The binder covers a patch of short helices and a connecting loop, where exposed nonpolar side chains lie among acidic ones. This surface belongs to a pyridoxamine 5'-phosphate oxidase N-terminal domain-containing protein from Actinomycetes.

Target sequence: MPCGYLDHTTDDQGAPMAEPKLSDRSAERIGWLTTVTPKGRPAPRPVWFVLDGADIVVFSKPDTAKLRHIEANPEVSFHLNGNESGGAILVVNGKAHVEEGKASEAPGYLDKYGPAYAAIGFETPDAFDAEYSVRIRLVPDRTWGW

The binder is an antibody Fv with a heavy chain (HC) and a light chain (LC).

Starting design: VH: QVQLQESGPGLVKPSETLSLTCTVSGFSIIMIFLHWVRQAPGKGLEWLGVISDIGKTSYNTPFTSRLTISVDTSKNQFSLKLSSVTAADTAVYYCARSDEYVFDHWGQGTLVTVSS VL: EIVLTQSPDFQSVTPKEKVTITCRASQSVGDVLHWYQQKPDQSPKLLIKHGTTLVSGIPSRFSGSGSGTDFTLTINSLEAEDAATYYCQQMFSSPRTFGQGTKLEIK

In silico complex, binder last:
């Protein structure tokens, strides 16, 4: 897949491409969180997410591999799905931190994902809060894409 | 299109079991929660319990020892049994569907009177 | 258990006036609070879902606001057909609970 799929590639005078913004894509349902294993290897998985300012907020079950990875090494990468042609690329590198908080109290999370809770077996939003009880905050260092 | 219809006896003797059936039509009940709600004459609405399409149940606390909700997905039906009834169980009984955690469809309701 | 307290319990109102009904939850329900209208001898009818979303087919004179613990149903320019009992209801937590109801009647 060729890089720089956007219409505004570098011209003959080296003009930069338009900067992609995560805030323009906050309604997308799936992002990919990559953590670093103890052996230094990347480990991606799909996650639900919302934005809190520039930060990315994810909820997880306790005792998962991604949480153990983050505790040992907070360096993470987050990216959205591209399109079929390899465009719409957005990647965020940064550091992840575990913190306290409920999914239902994170602005936008219940509105965005609550309709899907029943499909994955949760009869109430409170039940989801209880099971996906670990809040992960990704603080961006660098965002790029095309 | 979606319809819910309660059926069952309108009169039940004290100490016996109240038994109702709700028939859902117009759509599949897959991934839908089905509830029983009642309303005593002149009173407010009281949630009794819920069942999923796979038979998982949750009951309101006062009813956990007396209430059984069951589902037959092949018939698009679910049922309520309330044992050891008293006059306090006289009410209009509604079945209702929830989707996205809101009651979007209700049956017409059926009055059940508990009397000797 | 989350207790929902409505205010007022009863109100006699003049057509075309604005009516405000409140619902206070004993703890946060996020936006998972809904408003139903019930006319005599009828089943409840959904008006507002998730605090603020007007249901398709419901007149635009109805609106909802609030989140968390404090919610409001508003009827702008009341019509005679709006005489009914109004309930708030939460599905955030089990058991699901209803407010005690607000009865509106026409003067």
């Amino acid at each position: 897949m060729p890089c720089g799929y956007l219409d505004h590639t570098t011209d003959d005078q080296g003009a930069p491409m338009a900067e992609p913004k995560l805030s323009d894509r906050s309604a997308e349902r799936i992002g990919w969180l990559t953590t670093v294993t103890p052996k230094g290897r990347p480990a991606p998985r799909p996650v639900w997410f919302v934005l809190d300012g520039a930060d990315i907020v994810v909820f997880s079950k306790p005792d998962t591999a991604k949480l153990r990875h983050i505790e040992a090494n907070p360096e993470v990468s987050f990216h959205l799905n591209g399109n079929e042609s390899g465009g719409a690329i957005l990647v965020v590198n940064g550091k992840a931190h575990v913190e306290e908080g409920k999914a239902s109290e994170a602005p936008g999370y219940l509105d965005k994902y609550g309709p899907a809770y029943a499909a994955i077996g949760f009869e109430t939003p409170d039940a989801f809060d209880a099971e996906y009880s670990v809040r992960i905050r990704l603080v961006p260092d660098r965002t790029w894409g095309w | 299109q979606v319809q819910l219809q309660e059926s069952g006896p309108g009169l039940v003797k004290p100490s016996e079991t109240l038994s109702l059936t709700c028939t859902v039509s117009g759509f599949s009940i897959i991934m839908i929660f089905l509830h029983w709600v009642r309303q005593a004459p002149g009173k407010g609405l009281e949630w009794l319990g819920v069942i999923s399409d796979i038979g998982k149940t949750s009951y309101n606390t006062p009813f956990t020892s007396r209430l059984t909700i069951s589902v037959d997905t092949s018939k698009n039906q679910f049922s309520l049994k309330l044992s050891s009834v008293t006059a306090a169980d006289t009410a209009v009984y509604y079945c209702a569907r929830s989707d996205e955690y809101v009651f979007d469809h209700w049956g017409q309701g059926t009055l059940v009177t508990v009397s000797s | 258990e989350i207790v929902l307290t409505q205010s007022p319990d009863f109100q006699s109102v003049t057509p075309k006036e604005k009516v405000t009904i409140t619902c206070r939850a004993s703890q946060s329900v996020g936006d998972v609070l809904h408003w139903y209208q019930q006319k005599p001898d009828q089943s409840p009818k959904l008006l507002i879902k998730h605090g603020t979303t007007l249901v398709s087919g419901i007149p635009s004179r109805f609106s909802g606001s609030g989140s968390g613990t404090d919610f409001t149903l508003t009827i702008n320019s009341l019509e005679a057909e709006d005489a009914a009992t109004y309930y708030c209801q939460q599905m955030f937590s089990s058991p699901r609970t209803f407010g005690q109801g607000t009865k509106l009647e026409i003067k």

Numbering is sequential along each chain, and residues without an HC or LC label belong to the target. Each design makes one substitution in the baseline, the best design so far. All structures and outcomes here are a model's predictions, and none has been checked at the bench.

Q: LC Phe92 rests against Ser104, Pro125 and Asp126, and its backbone hydrogen-bonds to that of Asp126. What does LC F92H do?

A: Predicted binding is sharply reduced. The model cannot place the antibody reliably, so there are no new contacts to read. The smaller, more polar histidine is probably a poor cover for the surface around Pro125.

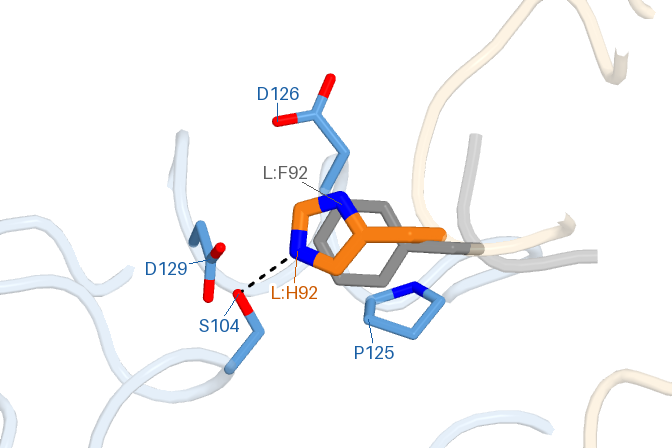
LC F92H beside Ser104, Pro125 and Asp126, with the old side chain gray, the new one orange and target residues blue. Dashes in these pictures mark polar contacts in a single prediction; only those that persist from model to model count as bonds in the text.

Q: HC Glu100 lies against Pro115. How does HC E100Y fare?

A: Predicted binding is essentially unchanged, and the baseline stays. The tyrosine touches Gly114 and Pro115 and hydrogen-bonds to the Leu110 backbone, but the added contacts bring no clear benefit here.

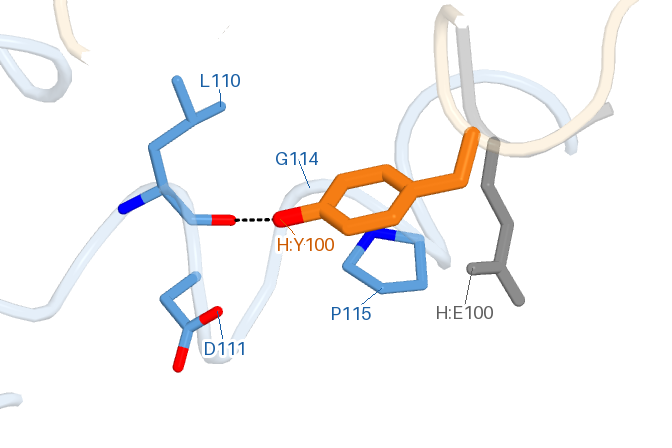
HC E100Y with Leu110, Asp111, Gly114 and Pro115.

Q: LC Ser94 only grazes Glu123 and Thr124. What happens with LC S94D?

A: This design is predicted to bind far worse, and no dependable complex emerges. Repulsion between the new carboxylate and Glu123 is a likely cause.

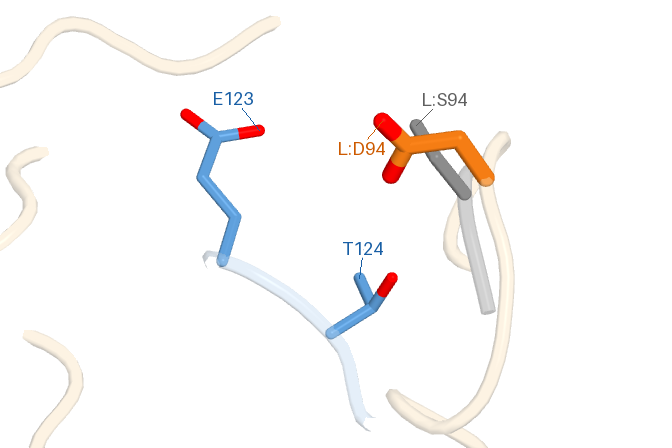
LC S94D near Glu123 and Thr124.

Q: HC Met31 sits against Ala119. What is the effect of HC M31N?

A: The predicted effect is positive, and this becomes the baseline. Asparagine keeps the Ala119 contact, while HC Tyr101 picks up Gly114. A shorter polar side chain may suit this spot, though the contacts give no clear reason.

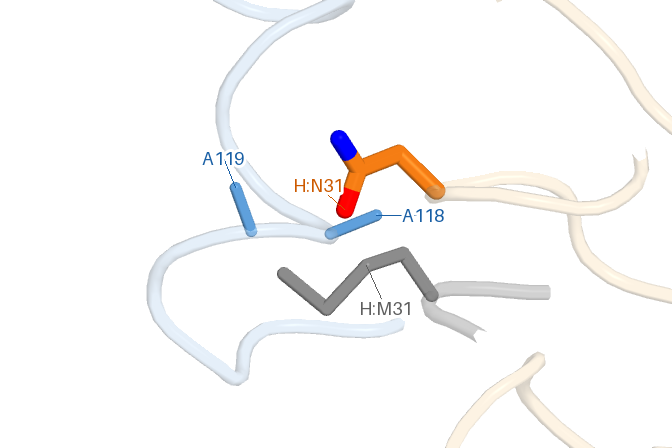
HC M31N beside Ala118 and Ala119.

Q: LC Gly30 has no consistent contact with the target. What does LC G30I change?

A: The design comes out ahead in the prediction and is carried forward. Isoleucine reaches Ser104, probably covering surface that glycine leaves open.

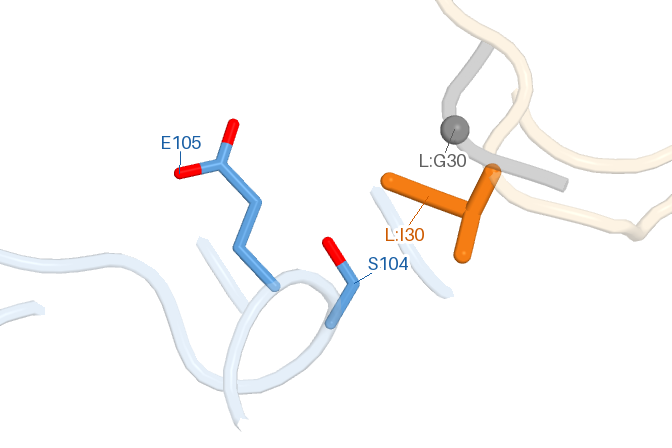
LC G30I with Ser104 and Glu105.

Q: In this baseline, HC Tyr101 nestles among Gly114, Tyr117, Glu123, Thr124 and Pro125. How does HC Y101L compare?

A: It comes out about level in the prediction, so tyrosine stays. Leucine keeps only Gly114 and Pro125, while LC Arg96 gains packing against Glu123, which may offset some of the loss.

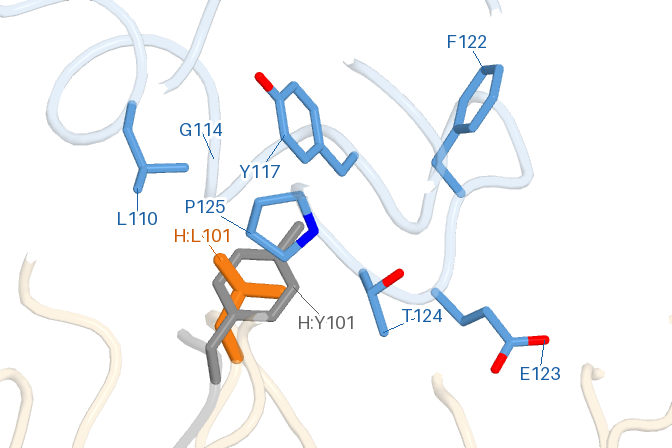
HC Y101L among Gly114, Tyr117, Glu123, Thr124 and Pro125.

Q: LC Met91 lightly brushes Thr124 and Pro125. What follows from LC M91Q?

A: Predicted binding is improved, giving a new baseline. Glutamine itself hardly meets the target, but Glu123 gains packing from HC Val50 and LC Arg96 and a hydrogen bond from LC Ser94. The benefit seems indirect, perhaps a settling of the neighboring loops around that glutamate.

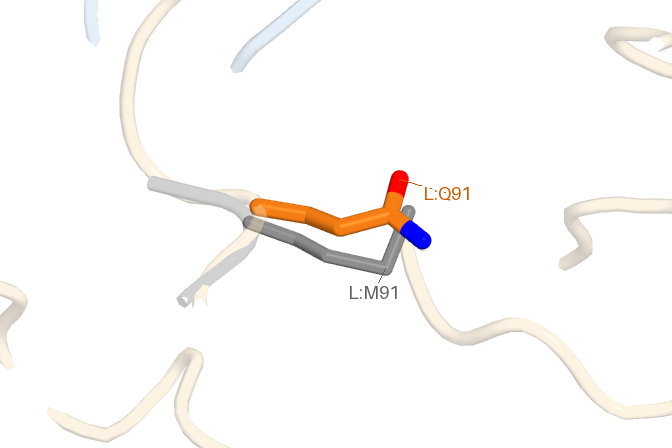
LC M91Q, with no target residue near enough to draw.

Q: LC Arg96 forms a salt bridge with Glu123, packs against it and hydrogen-bonds to its backbone. Where does LC R96Y land?

A: It falls far behind in the prediction. Tyrosine hydrogen-bonds to Glu123 and touches Thr124, but the salt bridge is gone, and HC Val50 and LC Ser94 let go of Glu123. HC Tyr101 trades its backbone hydrogen bond at Phe122 for one at Gly114. The arginine appears to organize this whole cluster.

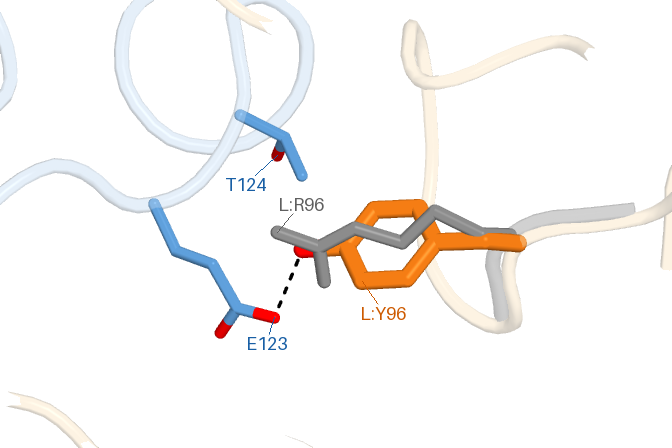
LC R96Y beside Glu123 and Thr124.

Q: HC Tyr101 now contacts Tyr117, Glu123, Thr124 and Pro125 and hydrogen-bonds to the backbone of Ala118 and Phe122. What about HC Y101I?

A: By the model, this design is much less likely to bind. Isoleucine touches only Gly114 and Pro125, and Glu123 loses HC Val50 and LC Ser94. Leucine is tolerated with the same contacts in an earlier baseline, so the cause may be isoleucine's branching near the backbone, or a greater reliance on tyrosine in this one.

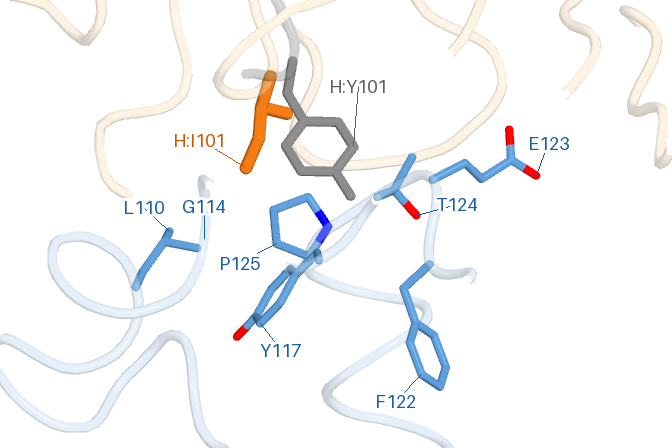
HC Y101I among Gly114, Tyr117, Phe122, Glu123 and Pro125.

Q: HC Glu100 still leans on Pro115. What does HC E100Y do in the current baseline?

A: This time it is predicted to bind better, and it is kept. Tyrosine again meets Gly114, Pro115 and the Leu110 backbone, while LC Ser93 loses its packing against Asp126. Since the tyrosine's contacts match the earlier attempt, the intervening substitutions presumably change what it is worth.

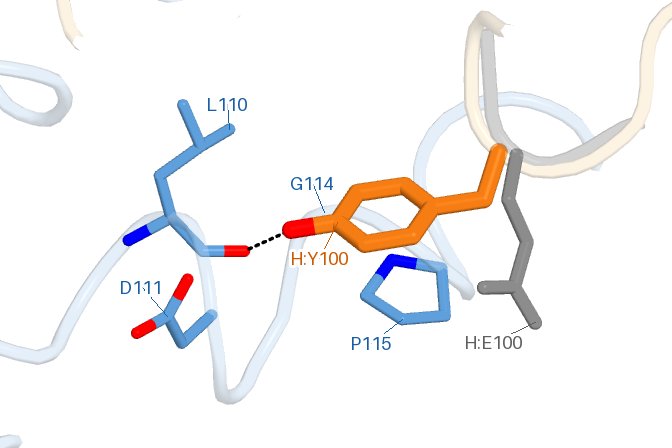
HC E100Y in the later baseline, with Leu110, Asp111, Gly114 and Pro115.

Q: HC Val50 touches Glu123. How does HC V50Y turn out?

A: The predicted effect is strongly negative. Tyrosine also touches Glu123, and LC Ser93 regains its packing on Asp126, but LC Arg96 stops packing against Glu123. The large ring may crowd the arginine.

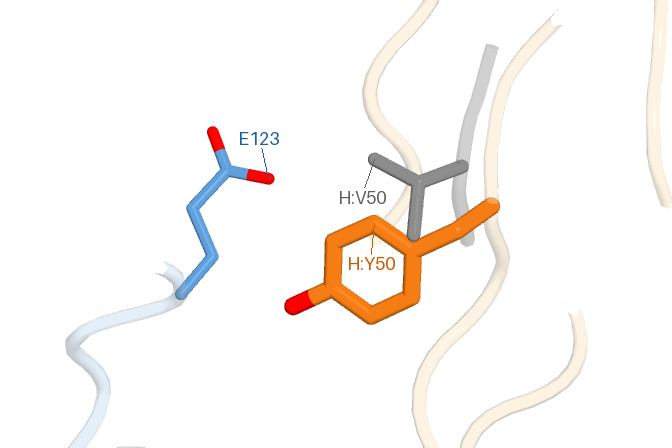
HC V50Y next to Glu123.

Q: LC Ser93 hydrogen-bonds to Asp126. What comes of LC S93F?

A: The predicted effect is neutral, and serine stays. Phenylalanine lies against Asp126 without the hydrogen bond, apparently an even trade.

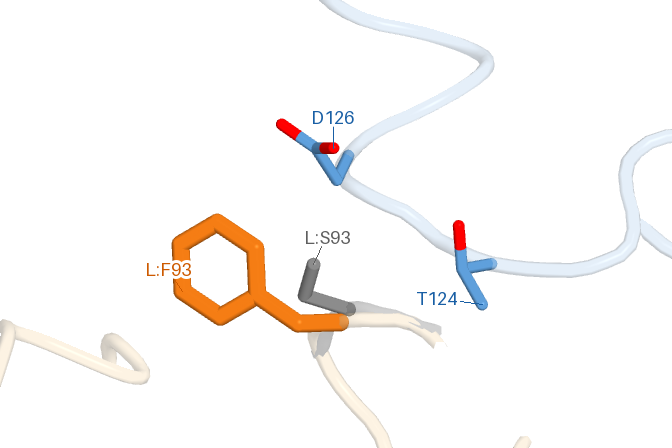
LC S93F with Thr124 and Asp126.

Q: LC Ile30 now contacts both Ser104 and Leu110. What does LC I30T do?

A: Predicted binding is reduced. Threonine holds Ser104 but misses Leu110. A new hydrogen bond from HC Tyr100 to Asp111 and packing of LC Ser93 on Asp126 do not make up for it, which suggests that nonpolar reach matters here.

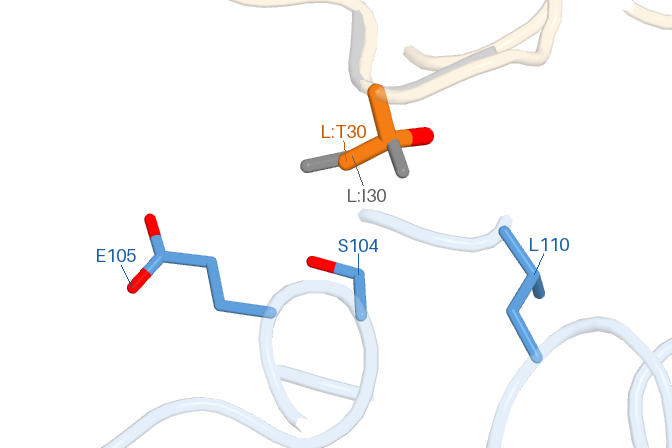
LC I30T beside Ser104, Glu105 and Leu110.

Q: HC Val50 offers Glu123 only a nonpolar contact. How does HC V50R fare?

A: It is predicted to bind much worse. Yet the arginine packs against Glu123 and forms a salt bridge with it, and HC Tyr101 gains Gly114, so the contacts do not explain the result. Taken with HC V50Y, it hints at too little room for a large side chain.

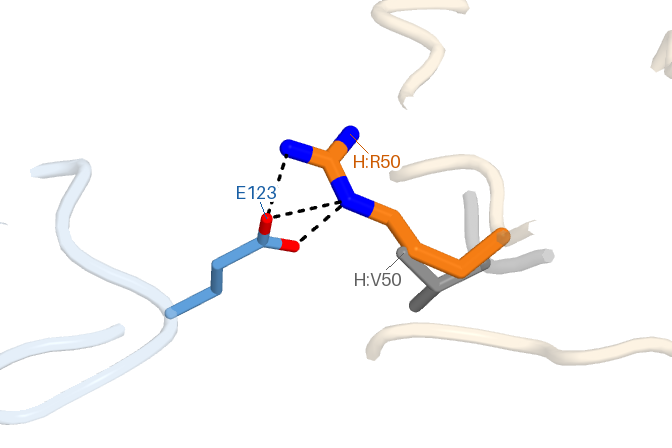
HC V50R next to Glu123.

Q: HC Tyr100 covers Gly114 and Pro115 and hydrogen-bonds to the Leu110 backbone. What happens with HC Y100N?

A: Predicted binding is about the same, so tyrosine remains. Asparagine touches only Pro115, like the original glutamate. The gain from HC E100Y in the later baseline may therefore owe more to removing a negative charge near an acidic surface than to adding a ring.

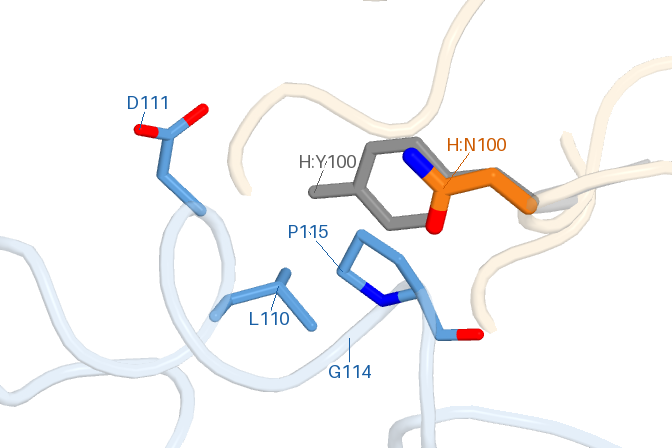
HC Y100N with Leu110, Asp111, Gly114 and Pro115.

Q: HC Tyr101 sits against Tyr117, Glu123, Thr124 and Pro125, with a hydrogen bond to the Phe122 backbone. What is the effect of HC Y101R?

A: The design comes out far behind in the prediction. Arginine touches only Thr124, and the antibody shifts on the target. HC Asn31 meets Ala118, HC Phe33 meets Gly121 and HC His35 hydrogen-bonds to Glu123, while HC Val50 loses Glu123 and HC Tyr100 loses Leu110 and Gly114. A long, charged side chain probably fits this partly nonpolar site poorly.

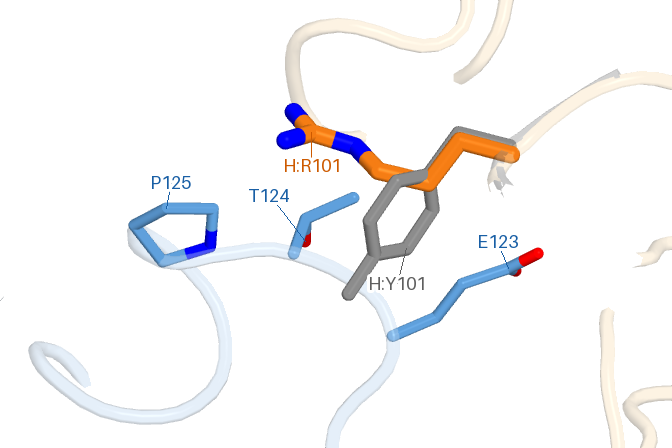
HC Y101R near Glu123, Thr124 and Pro125, with the old binder laid onto the new pose.

The best design overall carries HC M31N, HC E100Y, LC G30I and LC M91Q. It is predicted to bind far better than the start, and its interface is modelled with confidence.

Final design: VH: QVQLQESGPGLVKPSETLSLTCTVSGFSIINIFLHWVRQAPGKGLEWLGVISDIGKTSYNTPFTSRLTISVDTSKNQFSLKLSSVTAADTAVYYCARSDYYVFDHWGQGTLVTVSS VL: EIVLTQSPDFQSVTPKEKVTITCRASQSVIDVLHWYQQKPDQSPKLLIKHGTTLVSGIPSRFSGSGSGTDFTLTINSLEAEDAATYYCQQQFSSPRTFGQGTKLEIK

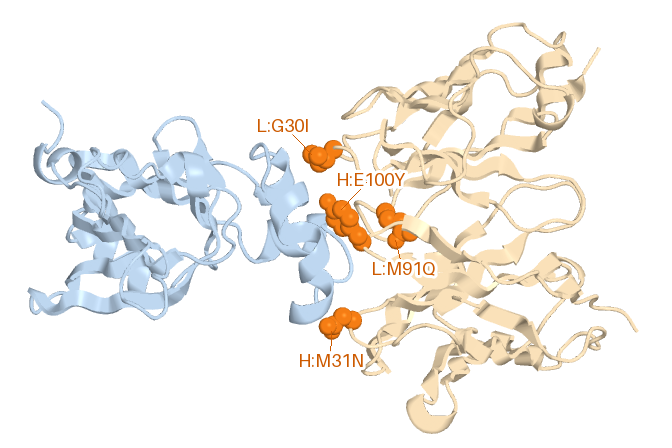
The final complex, with the target pale blue, the binder pale orange and side chains that differ from the start as orange spheres.

The predictions favor a binder built around Glu123 and the residues just after it. LC Arg96 supplies the positive charge, HC Ser58 and LC Ser94 add hydrogen bonds, and HC Phe33 and a compact HC Val50 pack alongside. Pro125 is covered by the rings of LC Phe92 and HC Tyr101, although leucine stands in for the latter in one baseline.

Around that core, the model prefers a nonpolar side chain at LC 30, asparagine at HC 31 and glutamine at LC 91. With those in place it favors an uncharged residue at HC 100, and LC 93 accepts serine or phenylalanine. The changes to avoid are losing the arginine at LC 96, an acid at LC 94, histidine at LC 92, isoleucine or arginine at HC 101, and bulk at HC 50, even when that bulk brings a salt bridge.